The target was UPF0301 protein FRD01_12845 from Bradymonadales: MAINHTLAPGFLVASPKLDGSVFDRAVIIMVHHDREGAMGFILNKPIDVDFGTLLEMVDVSENQIADSCYQQDVFFGGPVRVEQLWVIHNSPDHIFADSDDEVLFHPQWHLSSDAGSIKFLAKKAEHKFRPLMGYAGWGPGQLEDEIGEGSWLVLDFDEKFIDTSVDEMWDFALTKLGIDETTFLMMGKAGQA

The starting design was a 63-residue minibinder: MLDEEDRAIIERLLRRAADAPPGTIFVVVAADREDGSYTLDLPDAIVRLVRRDGRKMVVLVRR

Here is the predicted structure of the unmutated complex.
């Protein structure tokens, strides 16, 4: 895999080689990838906490938390710094365009980690968002090596993944790859005698 | 009241927060058998612990 092109924004789908790991059947949104490394978030592993309840503990009045936050699961984003809260979102508000603390990883999508930004998002119902704890990280060359070993399948960015339910996201990923479950499982056995 | 496990969680979060930018939010969720809440207002962080419905949630916001 050439180090000279980026996989962010985009998606990784864990191959059967990763079965039993923290990445078992994971769909990962990639937000950063260059020669120094890569960063992404698992989208399909919820934790048993809704975002609204979490926001009440971040000193946001219940009357100011949009109802959609209580319907939004918080997700396990990956094994690195598992206690840290991140939010990916598509808010068009200028506050995000003017902040050095925001990462614009797609023309319309930001990665936020600042409490002020997150509280602002909580008060509006007009954008999509995904709160995540922890992230998946790769060092220099590591992701490229893992792709070359067949650990990850690669998909172009499609924001519909962010809207897709956990229960349907795996089937959606296989459809986008153009393969069925049987074909996917056989890929894990290709290197065996 | 804070028990030994609560203190360990809070101390771990405070150590991680020391290297984080202001405004970073840290969260721990764990099983717990009691109800209650606690707020710790420190110079560099606000920590809130709430116990409810068989679990506890610890949230730290870096100042």
């Amino acid at each position: 895999m050439a180090i000279n092109h980026t996989l962010a924004p985009g998606f990784l789908v864990a191959s059967p080689k990763l079965d039993g790991s923290v990445f078992d059947r994971a769909v990962i949104i990639m937000v950063h990838h260059d020669r120094e490394g890569a960063m992404g978030f698992i989208l399909n592993k919820p934790i048993d906490v809704d975002f609204g309840t979490l926001l009440e503990m971040v000193d946001v009045s219940e009357n100011q938390i949009a109802d959609s936050c209580y319907q939004q699961d918080v997700f396990f984003g990956g094994p690195v710094r598992v206690e840290q809260l991140w939010v990916i979102h598509n808010s068009p508000d200028h506050i995000f365009a003017d902040s050095d603390d925001e990462v614009l990883f797609h023309p319309q999508w930001h990665l936020s980690s600042d409490a002020g930004s997150i509280k602002f998002l909580a008060k509006k119902a007009e954008h999509k968002f995904r709160p995540l704890m922890g992230y998946a990280g790769w060092g220099p060359g590591q992701l490229e090596d893992e792709i070359g070993e067949g650990s990850w399948l690669v998909l172009d960015f499609d924001e519909k993944f962010i809207d897709t339910s956990v229960d349907e996201m795996w089937d959606f990923a296989l459809t986008k790859l153009g393969i069925d479950e049987t074909t996917f499982l056989m890929m894990g056995k290709a290197g065996q005698a | 009241m804070l028990d030994e496990e609560d203190r360990a969680i809070i101390e771990r979060l405070l150590r991680r927060a020391a290297d984080a930018p202001p405004g970073t939010i840290f969260v721990v969720v764990a099983a717990d058998r009691e109800d209650g809440s606690y707020t710790l207002d420190l110079p560099d962080a606000i920590v809130r612990l709430v116990r409810r419905d068989g679990r506890k949630m610890v949230v730290l916001v870096r100042r």

The site combined a strand edge around target Glu83, Gln84 and Leu85 with a hydrophobic surface that included Leu54, Met57, Val58, Ala115, Ile118 and Met133. The target's acidic Asp48, Glu56 and Asp59 lay alongside. The binder paired its first strand with that edge, while its first helix faced Glu83 and its third and fourth strands covered target Met57. All structures and binding outcomes here were predicted by computation, not measured.

## Mutant 1: Leu13 and Met57

With p.Leu13Met and p.Met57Ala, computed binding went down sharply. The binder's helical Leu13 had rested against target Glu83, and its fourth-strand Met57 against target Val49 and Met57. The mutant could not be placed reliably. Alanine probably removed useful hydrophobic cover, although neither swap was tested alone.

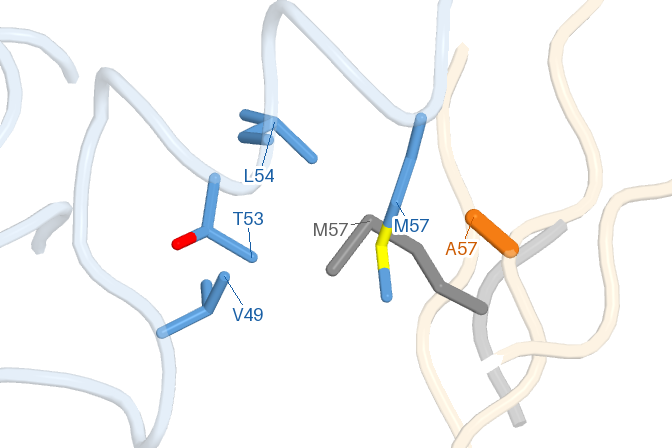
The p.Met57Ala swap, with the old side chain gray, the new one orange, and target Val49, Thr53, Leu54 and Met57 blue. Only one of the repeated predictions is pictured each time, with dashes for its possible hydrogen bonds; only those that persist from model to model count as bonds in the text.

## Mutant 2: Leu13, Ile25, Phe26 and Val50

The combination of p.Leu13Trp, p.Ile25Glu, p.Phe26Tyr and p.Val50Thr badly underperformed in silico. Binder Ile25, on the first strand, had nestled among target Val58, Leu85, Ala115 and Ile118. Burying a carboxylate there would be costly, making glutamate a likely culprit. With no dependable bound model, however, disturbed packing at the other positions remained possible too.

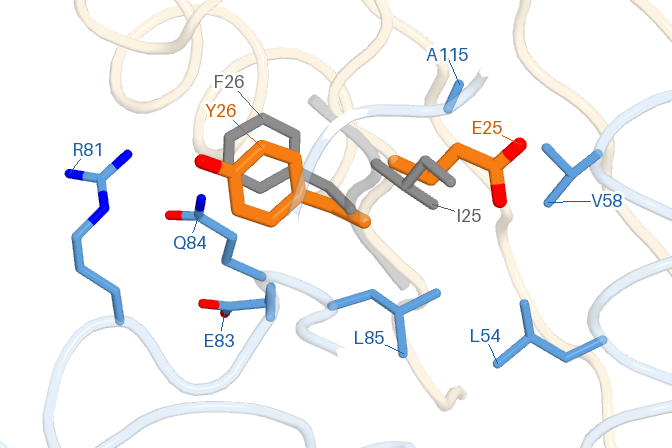
The p.Ile25Glu and p.Phe26Tyr swaps, overlaid on the baseline pose near target Val58, Glu83, Gln84 and Leu85.

## Mutant 3: Ile25

On its own, p.Ile25Trp was expected to hurt binding severely. Isoleucine had occupied the hydrophobic pocket while its backbone hydrogen-bonded to target Leu85; tryptophan gave no convincing docked arrangement. Hydrophobicity alone seemed insufficient, perhaps because the indole was too large to fit with the strands paired.

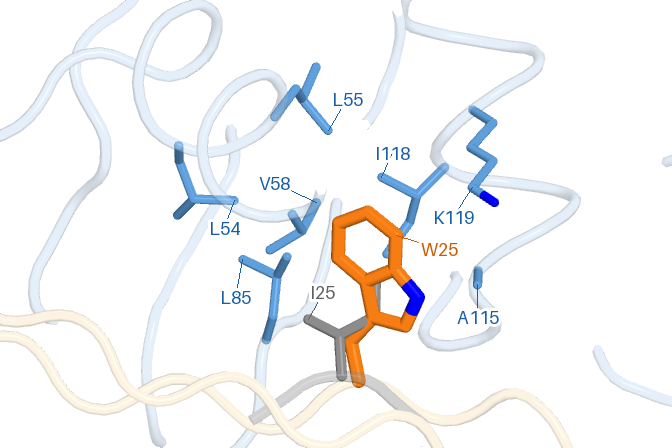
The p.Ile25Trp swap among target Leu54, Val58, Leu85, Ala115 and Ile118.

## Mutant 4: Ile25 and Val27

Computed binding fell steeply with p.Ile25Val and p.Val27Thr. Binder Val27, also on the pairing strand, had contacted target Leu54 and Met133, and the mutant's position was uncertain. Valine shortened residue 25 by a carbon, while threonine brought a hydroxyl to a nonpolar patch. Either small change, or both, could have undermined the strand's fit.

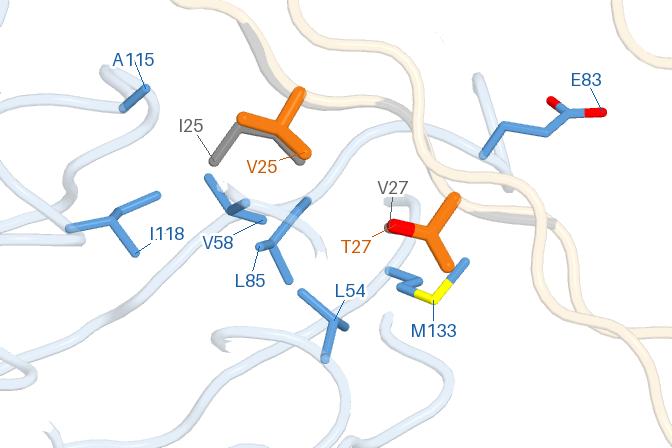
The p.Ile25Val and p.Val27Thr swaps, superposed on the baseline pose beside target Leu54, Val58, Leu85 and Met133.

## Mutant 5: Leu13, Ile25, Arg48 and Arg55

A mutant carrying p.Leu13Tyr, p.Ile25Val, p.Arg48Tyr and p.Arg55Trp underperformed by a wide margin in silico. Binder Arg48, on the third strand, had leaned on target Met57, and Arg55, on the fourth, had hydrogen-bonded to the backbone of target Asp48. No trustworthy complex emerged. Losing two positive charges near an acidic surface may have compounded the shortening at position 25.

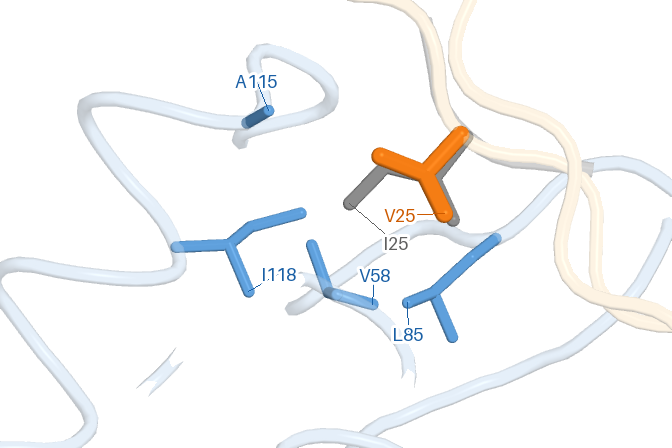
The p.Ile25Val swap, laid onto the baseline pose with target Val58, Leu85, Ala115 and Ile118.

## Mutant 6: Leu13, Arg16, Gly23 and Ile25

Together, p.Leu13Trp, p.Arg16Met, p.Gly23Pro and p.Ile25Val sent computed binding far down. Binder Gly23, on the first strand, had shared a backbone hydrogen bond with target Ala115. Proline restricts the backbone and lacks an amide hydrogen, so it may have disrupted that geometry, but the docking was unresolved and the other swaps could share the blame. The starting design remained the baseline.

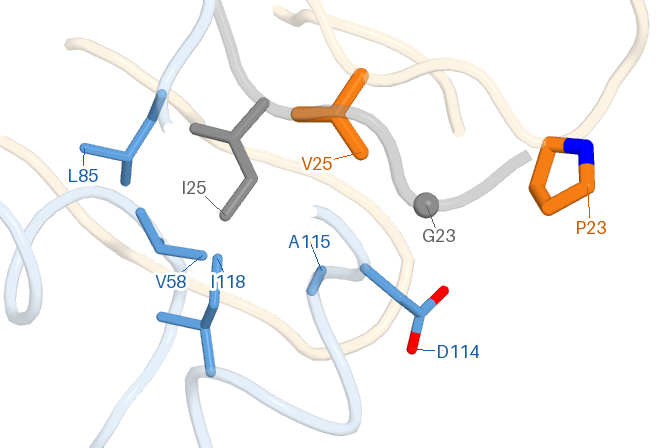
The p.Ile25Val and p.Gly23Pro swaps, overlaid on the baseline pose near target Leu85, Asp114, Ala115 and Ile118.

## Mutant 7: Arg16

The first-helix swap p.Arg16Leu outperformed the baseline in silico and was kept. Arginine had formed a salt bridge with target Glu83, whereas leucine lay against both Glu83 and Arg81. The bridge may have been dispensable because binder Arg12 already supplied one. Leucine could also cover the aliphatic parts of those target side chains without placing a positive charge near Arg81.

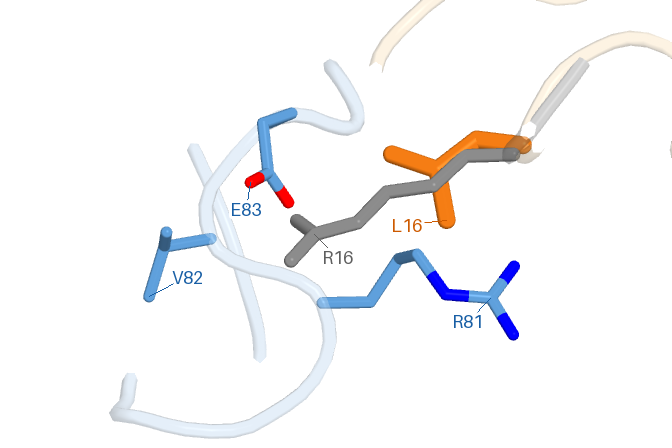
The p.Arg16Leu swap beside target Arg81, Val82 and Glu83.

## Mutant 8: Val27

Computed binding went down with p.Val27Leu, which was dropped. Leucine retained the contacts with target Leu54 and Met133 and the backbone hydrogen bond to Glu83. Elsewhere, binder Met57 gained contact with target Thr53, and binder Arg48 lost its packing against target Asp59. The longer side chain may have nudged the sheet, or sacrificed valine's preference for a strand conformation.

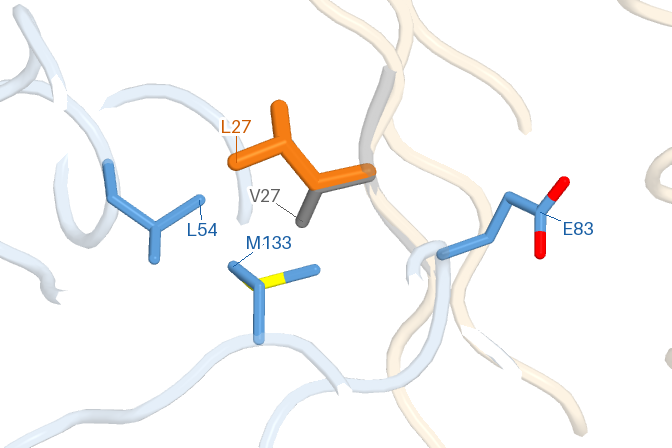
The p.Val27Leu swap with target Leu54, Glu83 and Met133.

## Mutant 9: Leu49

On the third strand, p.Leu49Val was expected to help, and it joined the baseline. Both residues only grazed target Met57. Binder Leu16 lost contact with target Arg81, and binder Arg48 lost its packing and salt bridge with target Asp59, so the contacts did not explain the gain. Beta-branched valine may simply have suited the strand better.

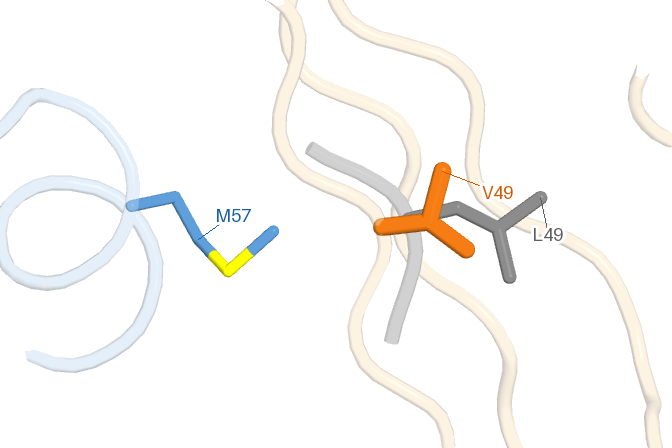
The p.Leu49Val swap near target Met57.

## Mutant 10: Met1, Arg12, Tyr38 and Val50

With p.Met1Ser, p.Arg12His, p.Tyr38Asn and p.Val50Arg, computed binding went up, and all four were carried forward. On the third strand, Arg50 preserved valine's contact with target Met57 and added a salt bridge to Glu56. In the helix, His12 replaced the salt bridge to target Glu83 with a hydrogen bond and packing. Binder positions 1 and 38 made no persistent target contact. Arg50's nonpolar stem and charged tip offered an attractive explanation, but its contribution was never isolated.

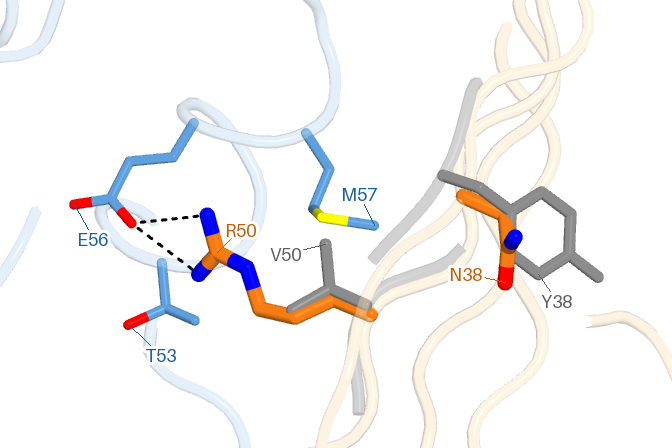
The p.Val50Arg and p.Tyr38Asn swaps, shown with target Thr53, Glu56 and Met57.

## Mutant 11: Arg63

The C-terminal swap p.Arg63Lys left computed binding essentially unchanged and was not adopted. Neither residue engaged the target consistently, and both were positively charged, so the interface presumably felt little difference.

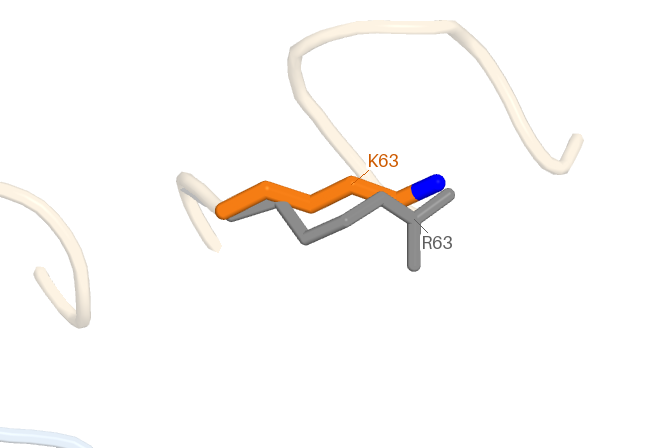
The p.Arg63Lys swap, with no target residue close enough to draw.

## Mutant 12: Glu34

The loop mutant p.Glu34Val underperformed in silico, leaving the baseline as it was. This position had no lasting target contact before or after, so the interface offered no explanation. Valine may have been less compatible with the binder's loop.

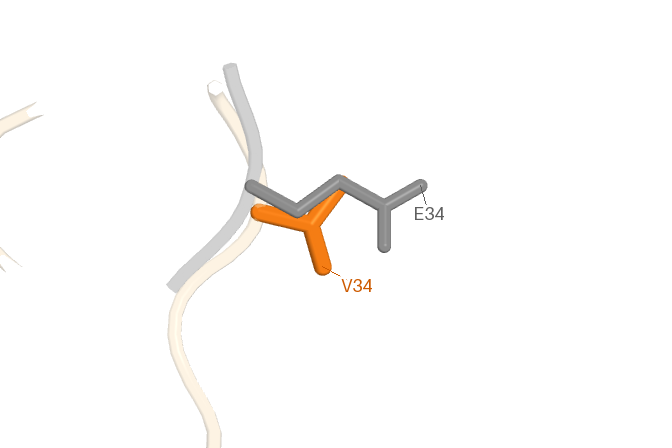
The p.Glu34Val swap, with no target residue in range.

## Mutant 13: Leu13, Leu16, Ile25 and Val27

Combining p.Leu13Phe, p.Leu16Ile, p.Ile25Met and p.Val27Gly was expected to hurt greatly, and none was retained. Both binder leucines had touched target Glu83, while Ile25 and Val27 had supplied the first strand's hydrophobic face. No binding mode was clear afterward. Glycine removed the side chain facing target Leu54 and Met133 and probably loosened the strand, though the other swaps may also have mattered.

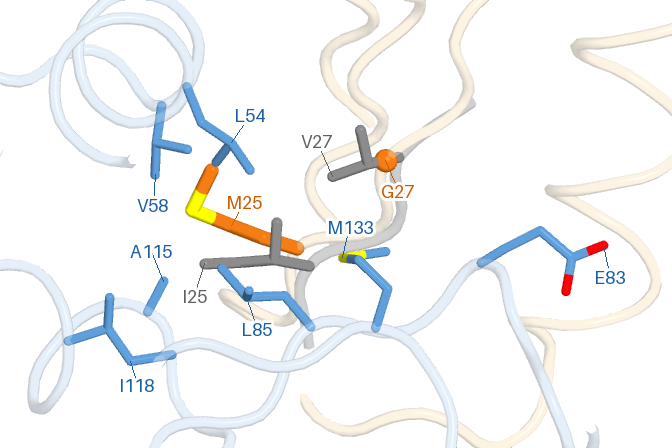
The p.Ile25Met and p.Val27Gly swaps, superposed on the baseline pose near target Leu54, Val58, Leu85 and Met133.

## Mutant 14: Asp32 and Ser37

Computed binding rose with p.Asp32Ala and p.Ser37Glu, and both entered the baseline. The pair removed a negative charge from a binder loop and added one to the second strand. Neither position held a steady contact with the target in either design, so any benefit was presumably indirect, perhaps through the binder's own fold, and could not be assigned to one swap.

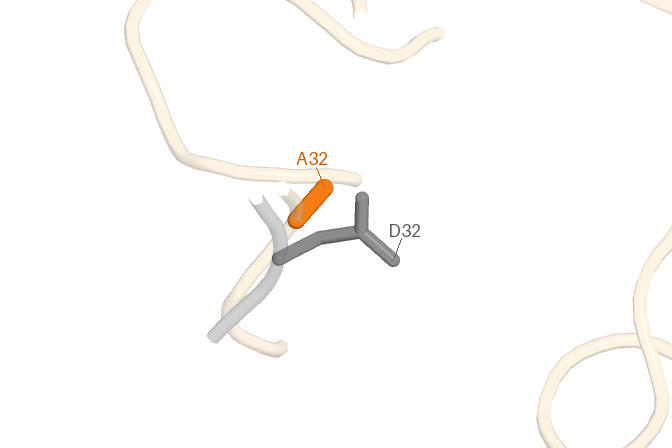
The p.Asp32Ala swap, with no target residue near enough to show.

## Mutant 15: Ile25 and Arg50

The pair p.Ile25Gln and p.Arg50Tyr underperformed heavily in silico and was discarded. Glutamine put a polar amide where isoleucine had met the target's hydrophobic pocket, and tyrosine could not reproduce arginine's salt bridge with target Glu56. Both were plausible liabilities, but the modelled complex was too uncertain to reveal new contacts.

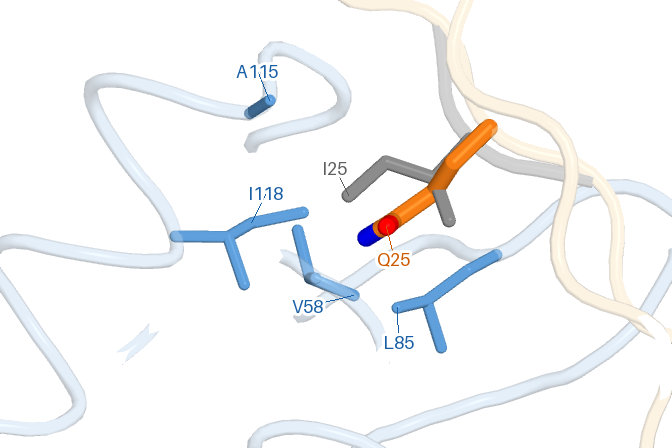
The p.Ile25Gln swap, laid onto the baseline pose among target Val58, Leu85, Ala115 and Ile118.

## What the predictions favored

Mutant 14 was the best design and far outperformed the start in silico. It carried p.Met1Ser, p.Arg12His, p.Arg16Leu, p.Asp32Ala, p.Ser37Glu, p.Tyr38Asn, p.Leu49Val and p.Val50Arg, and its interface was confidently predicted.

Its sequence was: SLDEEDRAIIEHLLRLAADAPPGTIFVVVAAAREDGENTLDLPDAIVRVRRRDGRKMVVLVRR

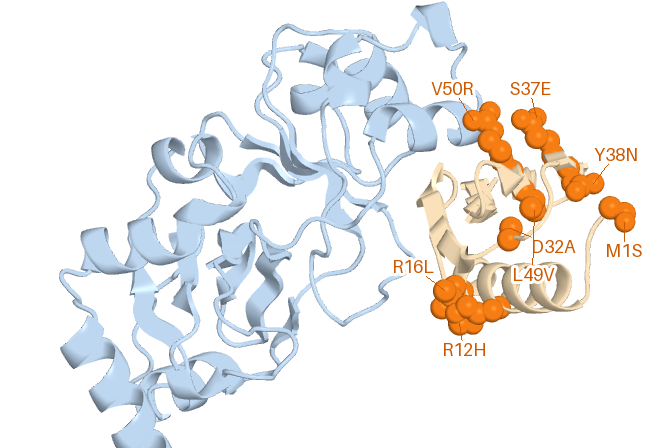
The final complex, with the target pale blue, the binder pale orange and side chains that differ from the start as orange spheres.

The predictions favored an intact pairing strand, with binder Gly23, Ile25 and Val27 making backbone hydrogen bonds to target Ala115, Leu85 and Glu83, respectively. Hydrophobic, beta-branched Ile25 and Val27 appeared to anchor it. Every mutant that altered Ile25 fared far worse, although only tryptophan was tested alone, and even leucine was a setback at position 27.

Around that strand, the favored design set His12, Leu13, Leu16 and Phe26 against target Glu83, with leucine preferred over arginine at 16. Binder Met57 and Val59 covered target Met57, and valine was preferred over leucine at binder position 49. In the final model, binder Arg48, Arg50 and Arg55 formed salt bridges with target Asp59, Glu56 and Asp48, respectively.

Overall, the predictions favored a closely fitted nonpolar center with positive side chains facing the acidic rim. They argued against extra bulk at binder positions 25 and 27 and, less directly because those swaps came in groups, against polar or smaller residues there, proline at 23 and alanine at 57.